The target is Immunity protein 10 from the Telluria group, possibly a single domain of it.

Target sequence: MKNIFTFRAASIAAQEADDSYIVGFADSRSQPQEYIILQRSVYPDGEPDEDEPDTYFLEINDQATSGYGGIQSATLSQDSFTLVLADDNEYSDGLTAVTVRFDAAQLPADLKQYLGQIFHGTDCTFTAS

Starting binder sequence: GKKRRPRYITLQYEDKNGEPKFSRFSFLTGEDVSLEDLGKVSSPHVYTEEQIEKIKELYNELKEEGASDKEILEAIAELVEEYRKQ

Computed backbone of the complex, before any changes:
């Protein structure tokens, strides 16, 4: 059985902070109930945690529903962002995709760049239009 | 084999300009911290910048004192619960 999680974002953020690139989509600016957060650690001083996988970290709706990898493809358009999850992902039982919808006017100017950095060098195919 | 990986508590806040931002806190998973433990940090909430600064201070102070990651996570969970009541 295929499950697709869809929500409308009222808040979109992209930043470089805390030695990471972080992108988030949330359904509220004040009390988010549905959200995703993507992040990628960077090591500017050459002090990596040698146990950290060199890939992105994804969180869906809950601090415990999070982990490294598991996205087959990510597609950004002017009014949507879709993650197609790998068949063996561990995020939620039966979850196959996440679709975020939003107004094109909400897109941060640097969102494409930060998503590119998050997915760079990973098995996730990132496409932006 | 055991997977020892950093895991993140990532908190949303609103900065001085009203813009959404994130702060993250690293925990090594394994014997001390599990996915279930990460879930003890309360449901989604948007903090103030001042609240995030206090959470950072708590995290850093406990790290410096040699507290375990589980102890730090439990302390943060208690503090965020206090903030959520406001």
């Amino acid at each position: 059985m295929k499950n697709i999680f869809t929500f409308r974002a009222a808040s979109i953020a992209a930043q470089e902070a805390d030695d990471s690139y972080i992108v988030g989509f949330a359904d509220s600016r004040s009390q988010p109930q549905e959200y995703i957060i993507l992040q990628r650690s960077v090591y500017p001083d050459g002090e990596p945690d040698e146990d950290e996988p060199d890939t992105y970290f994804l969180e869906i709706n809950d601090q415990a529903t999070s982990g490294y990898g598991g996205i087959q493809s990510a597609t950004l358009s002017q009014d949507s962002f879709t993650l197609v999850l790998a068949d063996d992902n561990e995020y939620s039982d039966g979850l196959t995709a996440v679709t975020v919808r939003f107004d094109a006017a909400q897109l941060p100017a640097d969102l494409k760049q930060y998503l590119g950095q998050i997915f760079h060098g990973t098995d996730c195919t990132f496409t932006a239009s | 084999g055991k997977k020892r990986r950093p895991r993140y508590i990532t908190l949303q806040y609103e900065d001085k300009n009203g813009e959404p931002k994130f702060s993250r806190f690293s925990f090594l998973t394994g014997e001390d911290v599990s996915l279930e433990d990460l879930g003890k940090v309360s449901s989604p909430h948007v903090y103030t910048e001042e609240q995030i600064e206090k959470i950072k201070e708590l995290y850093n102070e406990l790290k410096e004192e040699g507290a375990s990651d589980k102890e730090i996570l439990e302390a943060i969970a208690e503090l965020v619960e206090e903030y959520r009541k406001q």

All structures and binding outcomes here were predicted by computation, not measured.

The first mutant was Y8E, in the binder's first strand. Y8 had packed against target Q39 and F57 and hydrogen-bonded to S41 and E52. The change greatly decreased predicted affinity. Glutamate kept the packing but traded those bonds for one to target Y68, and binder R5 lost its contacts. A negative charge near target E52 was probably unwelcome.

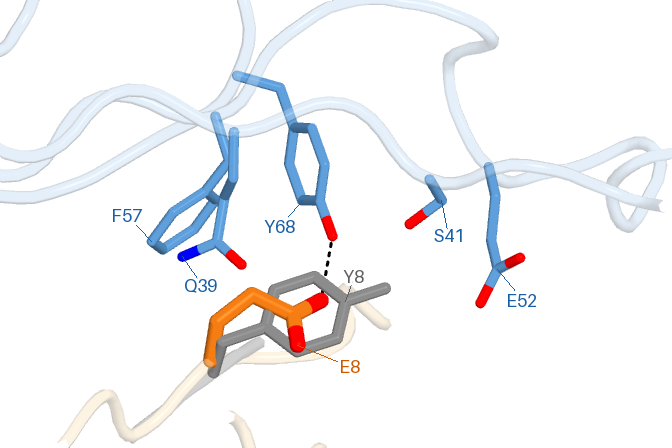
Y8E is shown near target Q39, S41, E52, F57 and Y68, with the old side chain gray, the new one orange and target residues blue. Each close-up shows one of several predicted models, with close polar atoms joined by dashes; some don't hold up in repeat predictions, and the text doesn't count them.

R24A lay in the binder's second strand, where arginine touched target S20 and hydrogen-bonded to Q39, S41 and the backbone of D18 and D19. The mutant was predicted to be inferior to the incumbent, the best design so far. Alanine retained only its backbone bond to D18. New contacts from binder S23 and K56 to D18 apparently could not replace arginine's polar network.

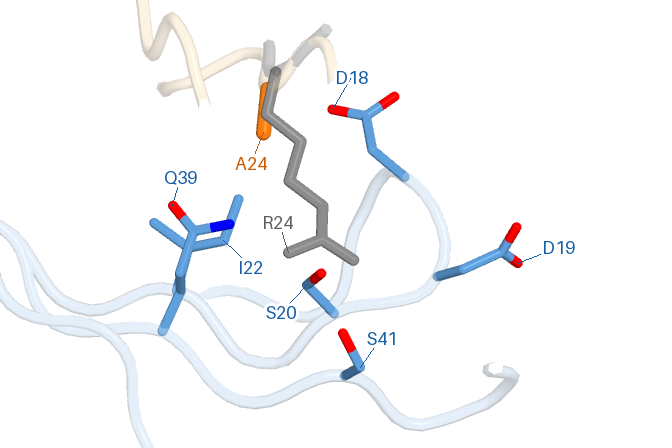
R24A is shown with target D18, D19, S20, Q39 and S41.

R24T replaced the same arginine with a small polar residue. Introducing it lowered predicted binding. Threonine packed against target D18 and I22 and bonded to Q39, but was presumably too short to link the D19 backbone with S41.

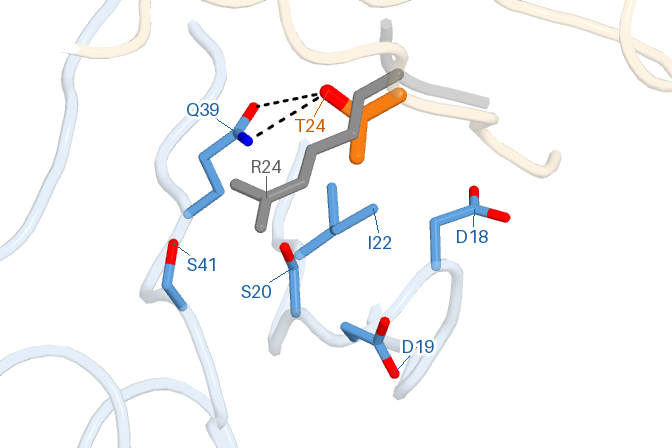
R24T is shown with target D18, D19, I22, Q39 and S41.

K56R/Y83F altered the binder's second and third helices. K56 had only grazed target D18, and Y83 had no lasting target contact. The mutant was predicted to bind more tightly and became the incumbent. R56 formed a salt bridge with D18, while F83 stayed out of the interface. Binder R24 also gained contacts with target D18 and S20, and binder S43 bonded to target Y35. These additions may explain the gain, but neither mutation was tested alone.

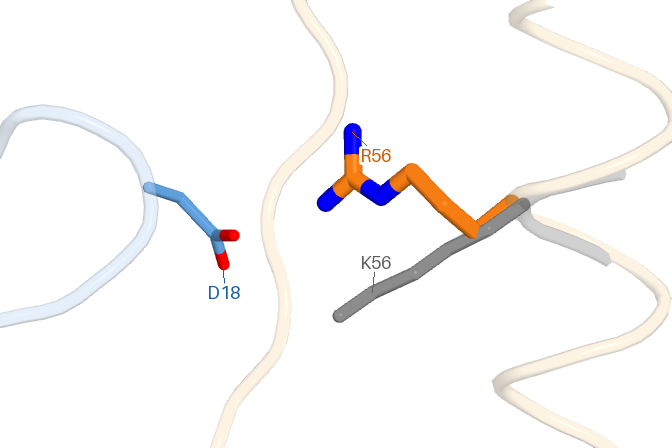
K56R is shown beside target D18.

Y8Q put a neutral amide in place of the tyrosine that contacted target Q39, S41, E52 and F57. Predicted affinity was lower. Glutamine preserved the packing and the E52 bond and added a bond to Y68, but lost S41, and binder P6 lost its backbone bond to Y68. The milder penalty than with glutamate suggested that acidity hurt, while neutrality alone could not substitute for tyrosine's ring and reach.

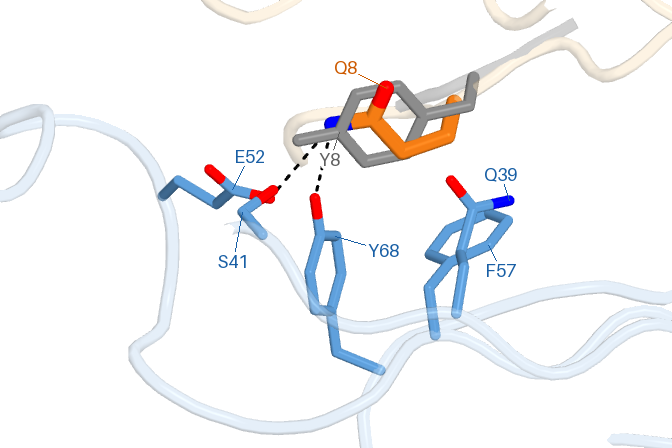
Y8Q is shown with target Q39, S41, E52, F57 and Y68.

T10Y enlarged a first-strand residue that packed against target I37, hydrogen-bonded to Q39 and made a backbone bond to Q63. It behaved in the model as a severely compromised binder. Tyrosine added packing against F57 and E59, but position 10 lost its Q63 bond, and binder Y8, I9 and P20 each lost contact with a target partner. The bulky ring probably disturbed the seating of the strand.

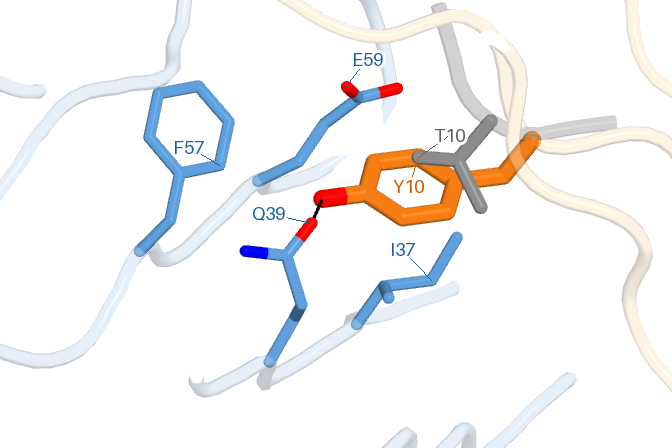
T10Y is shown with target I37, Q39, F57 and E59.

F22W changed the second-strand ring that lay against target A13, Q15, I22, G24 and I37. The mutation decreased predicted affinity. Tryptophan kept the backbone bond to Q15 and reached Y35, but no longer packed against A13 or Q15, and binder P20 and S43 lost contacts. This largely nonpolar patch seemed better sized for phenylalanine.

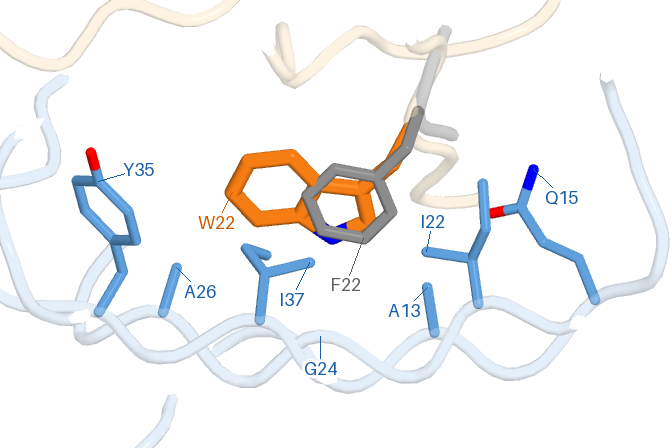
F22W is shown with target A13, Q15, I22, G24, Y35 and I37.

E14D/R24L shortened a first-strand glutamate that skimmed target R29 and removed the arginine bonded to target D18, D19, S20, Q39 and S41. The mutant was predicted to be far inferior to the incumbent. Binder D14 formed a salt bridge with R29, but L24 offered only packing against Q39 and a backbone bond to D18, and binder T10 lost its Q39 bond. The earlier substitutions at 24 made leucine the likelier cause, although the pair was not separated.

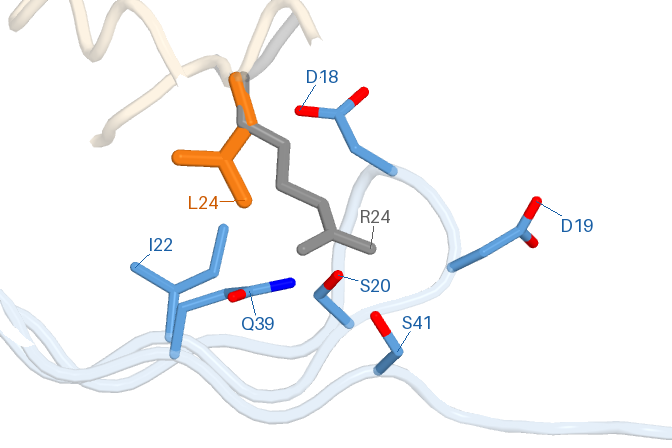
R24L is shown with target D18, D19, S20, Q39 and S41.

P20I replaced a second-strand proline that rested on target A13. Introducing it left predicted binding about the same, and the incumbent was kept. Isoleucine also packed against A13, suggesting that either nonpolar residue sufficed. The salt bridge from binder R56 to target D18 disappeared without evident cost, casting doubt on its importance.

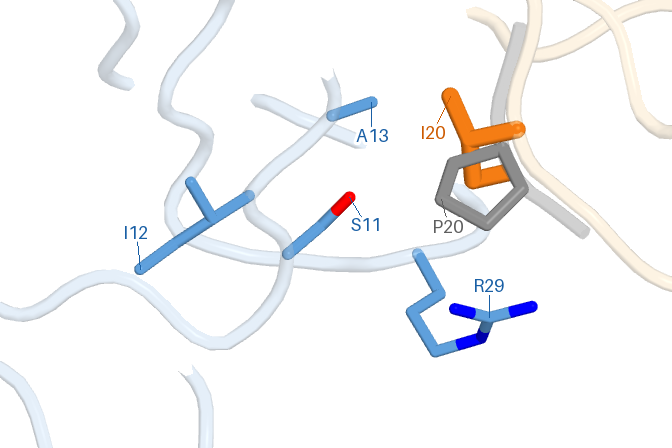
P20I is shown with target S11, I12, A13 and R29.

V41F/P44E changed a binder loop in which V41 brushed target Q63 and P44 packed against P32, Q33 and Y35. The mutant was expected to bind more loosely. F41 gained packing and a backbone bond with Q63, but E44 made only glancing contacts, and binder S43 lost its packing against Q63. Losing proline's compact fit plausibly outweighed the gain, though either mutation could have contributed.

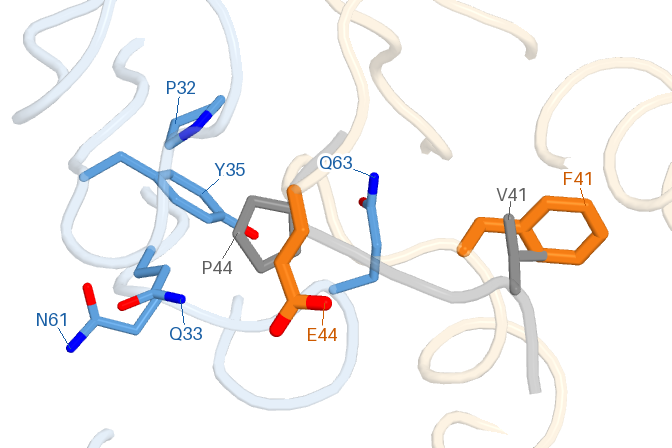
V41F/P44E is shown with target P32, Q33, Y35, N61 and Q63.

I9N/E19Y changed both strands. Binder I9 had packed against target Q63, while E19 had scarcely met target R29. Predicted affinity was far lower. The mutant yielded no reliable bound arrangement, so contacts could not explain the result or apportion it between the mutations.

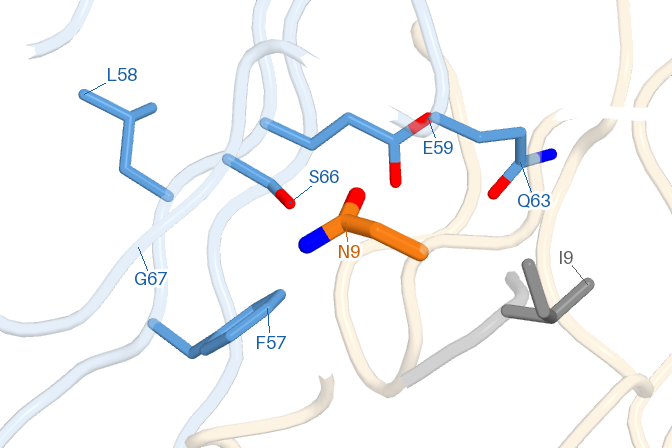
I9N is shown near target F57, E59, Q63 and S66, with the mutant laid onto the incumbent's pose.

S43Q lengthened the loop serine that hydrogen-bonded to target Y35 and packed against Q63. It behaved in the model as a compromised binder. Glutamine made no persistent target contact, suggesting that a short hydroxyl side chain fitted where a longer amide did not.

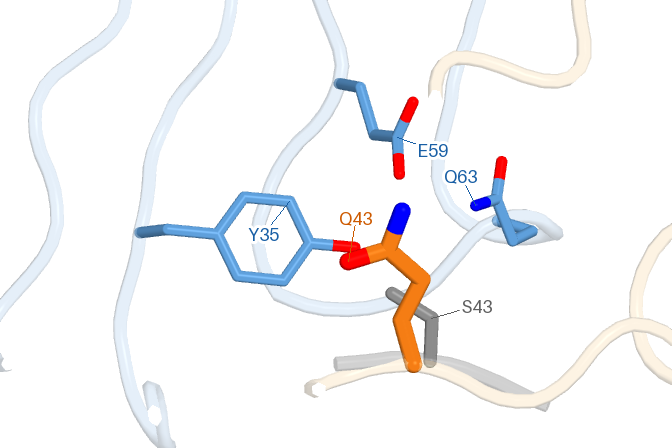
S43Q is shown with target Y35, E59 and Q63.

P6K lay early in the binder's first strand, where proline packed against target E52 and made a backbone bond to Y68. The change increased predicted affinity, and this mutant became the incumbent. Lysine kept both interactions, formed a salt bridge with D49, packed against D51 and bonded to it backbone to backbone. Binder R4 also gained a salt bridge with D51, although R24 lost some contacts with D18 and S20. Positive charge probably suited this acidic target loop, and replacing proline supplied a backbone NH able to donate a hydrogen bond.

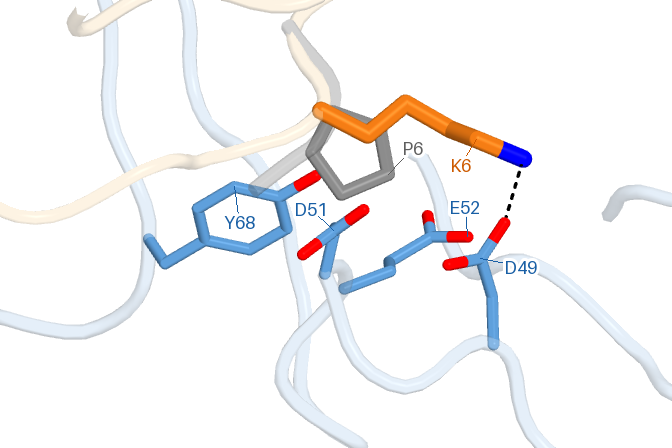
P6K is shown with target D49, D51, E52 and Y68.

L38V/S43G trimmed two binder residues that packed against target Q63: L38 in the first helix, and S43, which also bonded to Y35. The mutant was predicted to be far inferior to the incumbent. V38 still met Q63, but G43 only brushed D62, and binder L35 lost contact with target A64. Loss of the serine's contacts was consistent with the S43Q result, though valine may have deepened the penalty.

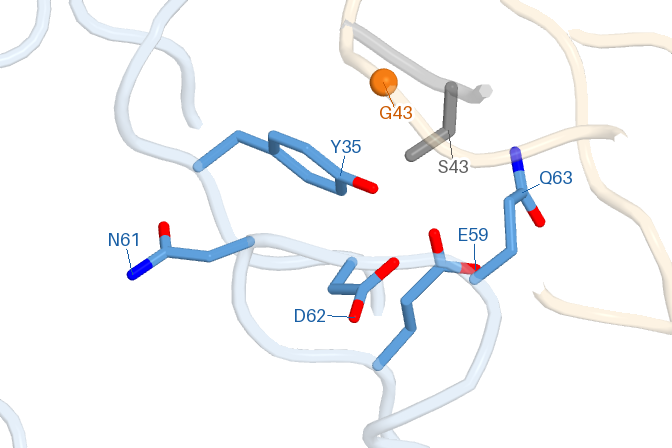
S43G is shown with target Y35, E59, N61, D62 and Q63.

R7E reversed the charge of a first-strand residue that packed against target F57. Introducing it sharply lowered predicted binding. Glutamate only skimmed F57 and Y68, binder Y8 lost its F57 packing, and binder I9 and T10 lost their Q63 contacts. Arginine's long side chain may have steadied the strand, and added negative charge probably suited this acidic target poorly.

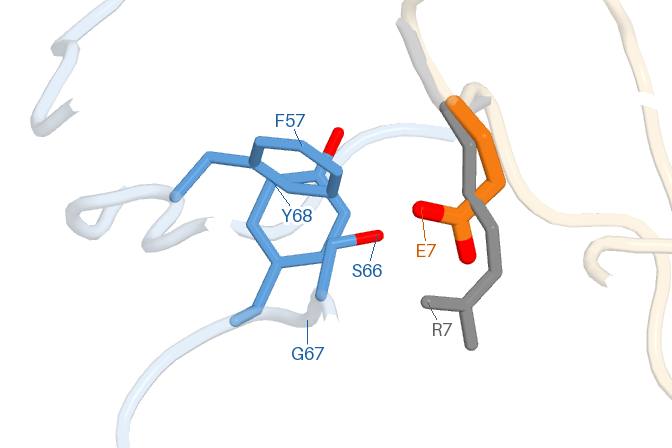
R7E is shown with target F57, S66, G67 and Y68.

K6Y replaced the binder lysine that engaged target D49, D51, E52 and Y68. The mutant was expected to bind much more loosely. Tyrosine packed against the acidic loop and hydrogen-bonded to D49, but the salt bridge and the backbone pairing with D51 were gone. Since tyrosine also has a backbone NH, lysine's advantage probably depended on its charge and flexibility, beyond simply removing proline.

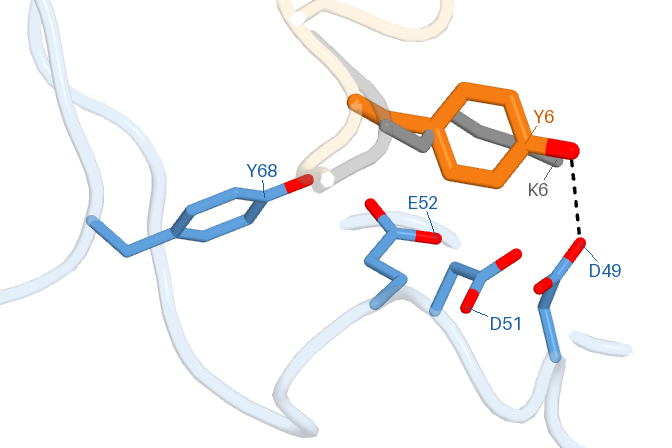
K6Y is shown with target D49, D51, E52 and Y68.

The best design overall therefore carried P6K/K56R/Y83F. It was predicted to bind far better than the starting binder, with a confidently modelled interface.

Final binder sequence: GKKRRKRYITLQYEDKNGEPKFSRFSFLTGEDVSLEDLGKVSSPHVYTEEQIEKIRELYNELKEEGASDKEILEAIAELVEEFRKQ

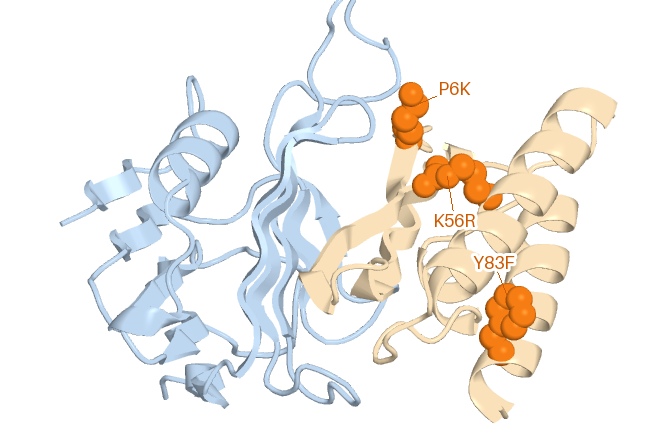
The final complex is shown with the target pale blue, the binder pale orange and the side chains that differ from the start as orange spheres.

Against this target, the predictions favored an interface carried by two binder strands and a supporting loop. In the first strand, they favored lysine at 6 facing the acidic target loop from D49 to E52, arginine at 7 against F57, tyrosine at 8 reaching S41 and E52, and compact threonine at 10 beside I37 and Q39. In the second, they favored phenylalanine at 22 on the patch around target I22 and I37, and arginine at 24 for its far-reaching hydrogen bonds, while position 20 accepted proline or isoleucine. The loop fared best with serine at 43 against target Y35 and, less certainly, proline at 44. R56 and F83 were supported only as a pair, and neither made a steady contact in the final interface.

The predictions disfavored acidic residues at binder positions 7 and 8, tyrosine at 6 or 10, tryptophan at 22, shorter uncharged residues at 24, and either lengthening or removing the side chain at 43. New contacts seldom appeared to compensate for disrupting the hydrogen bonds and packing already in place.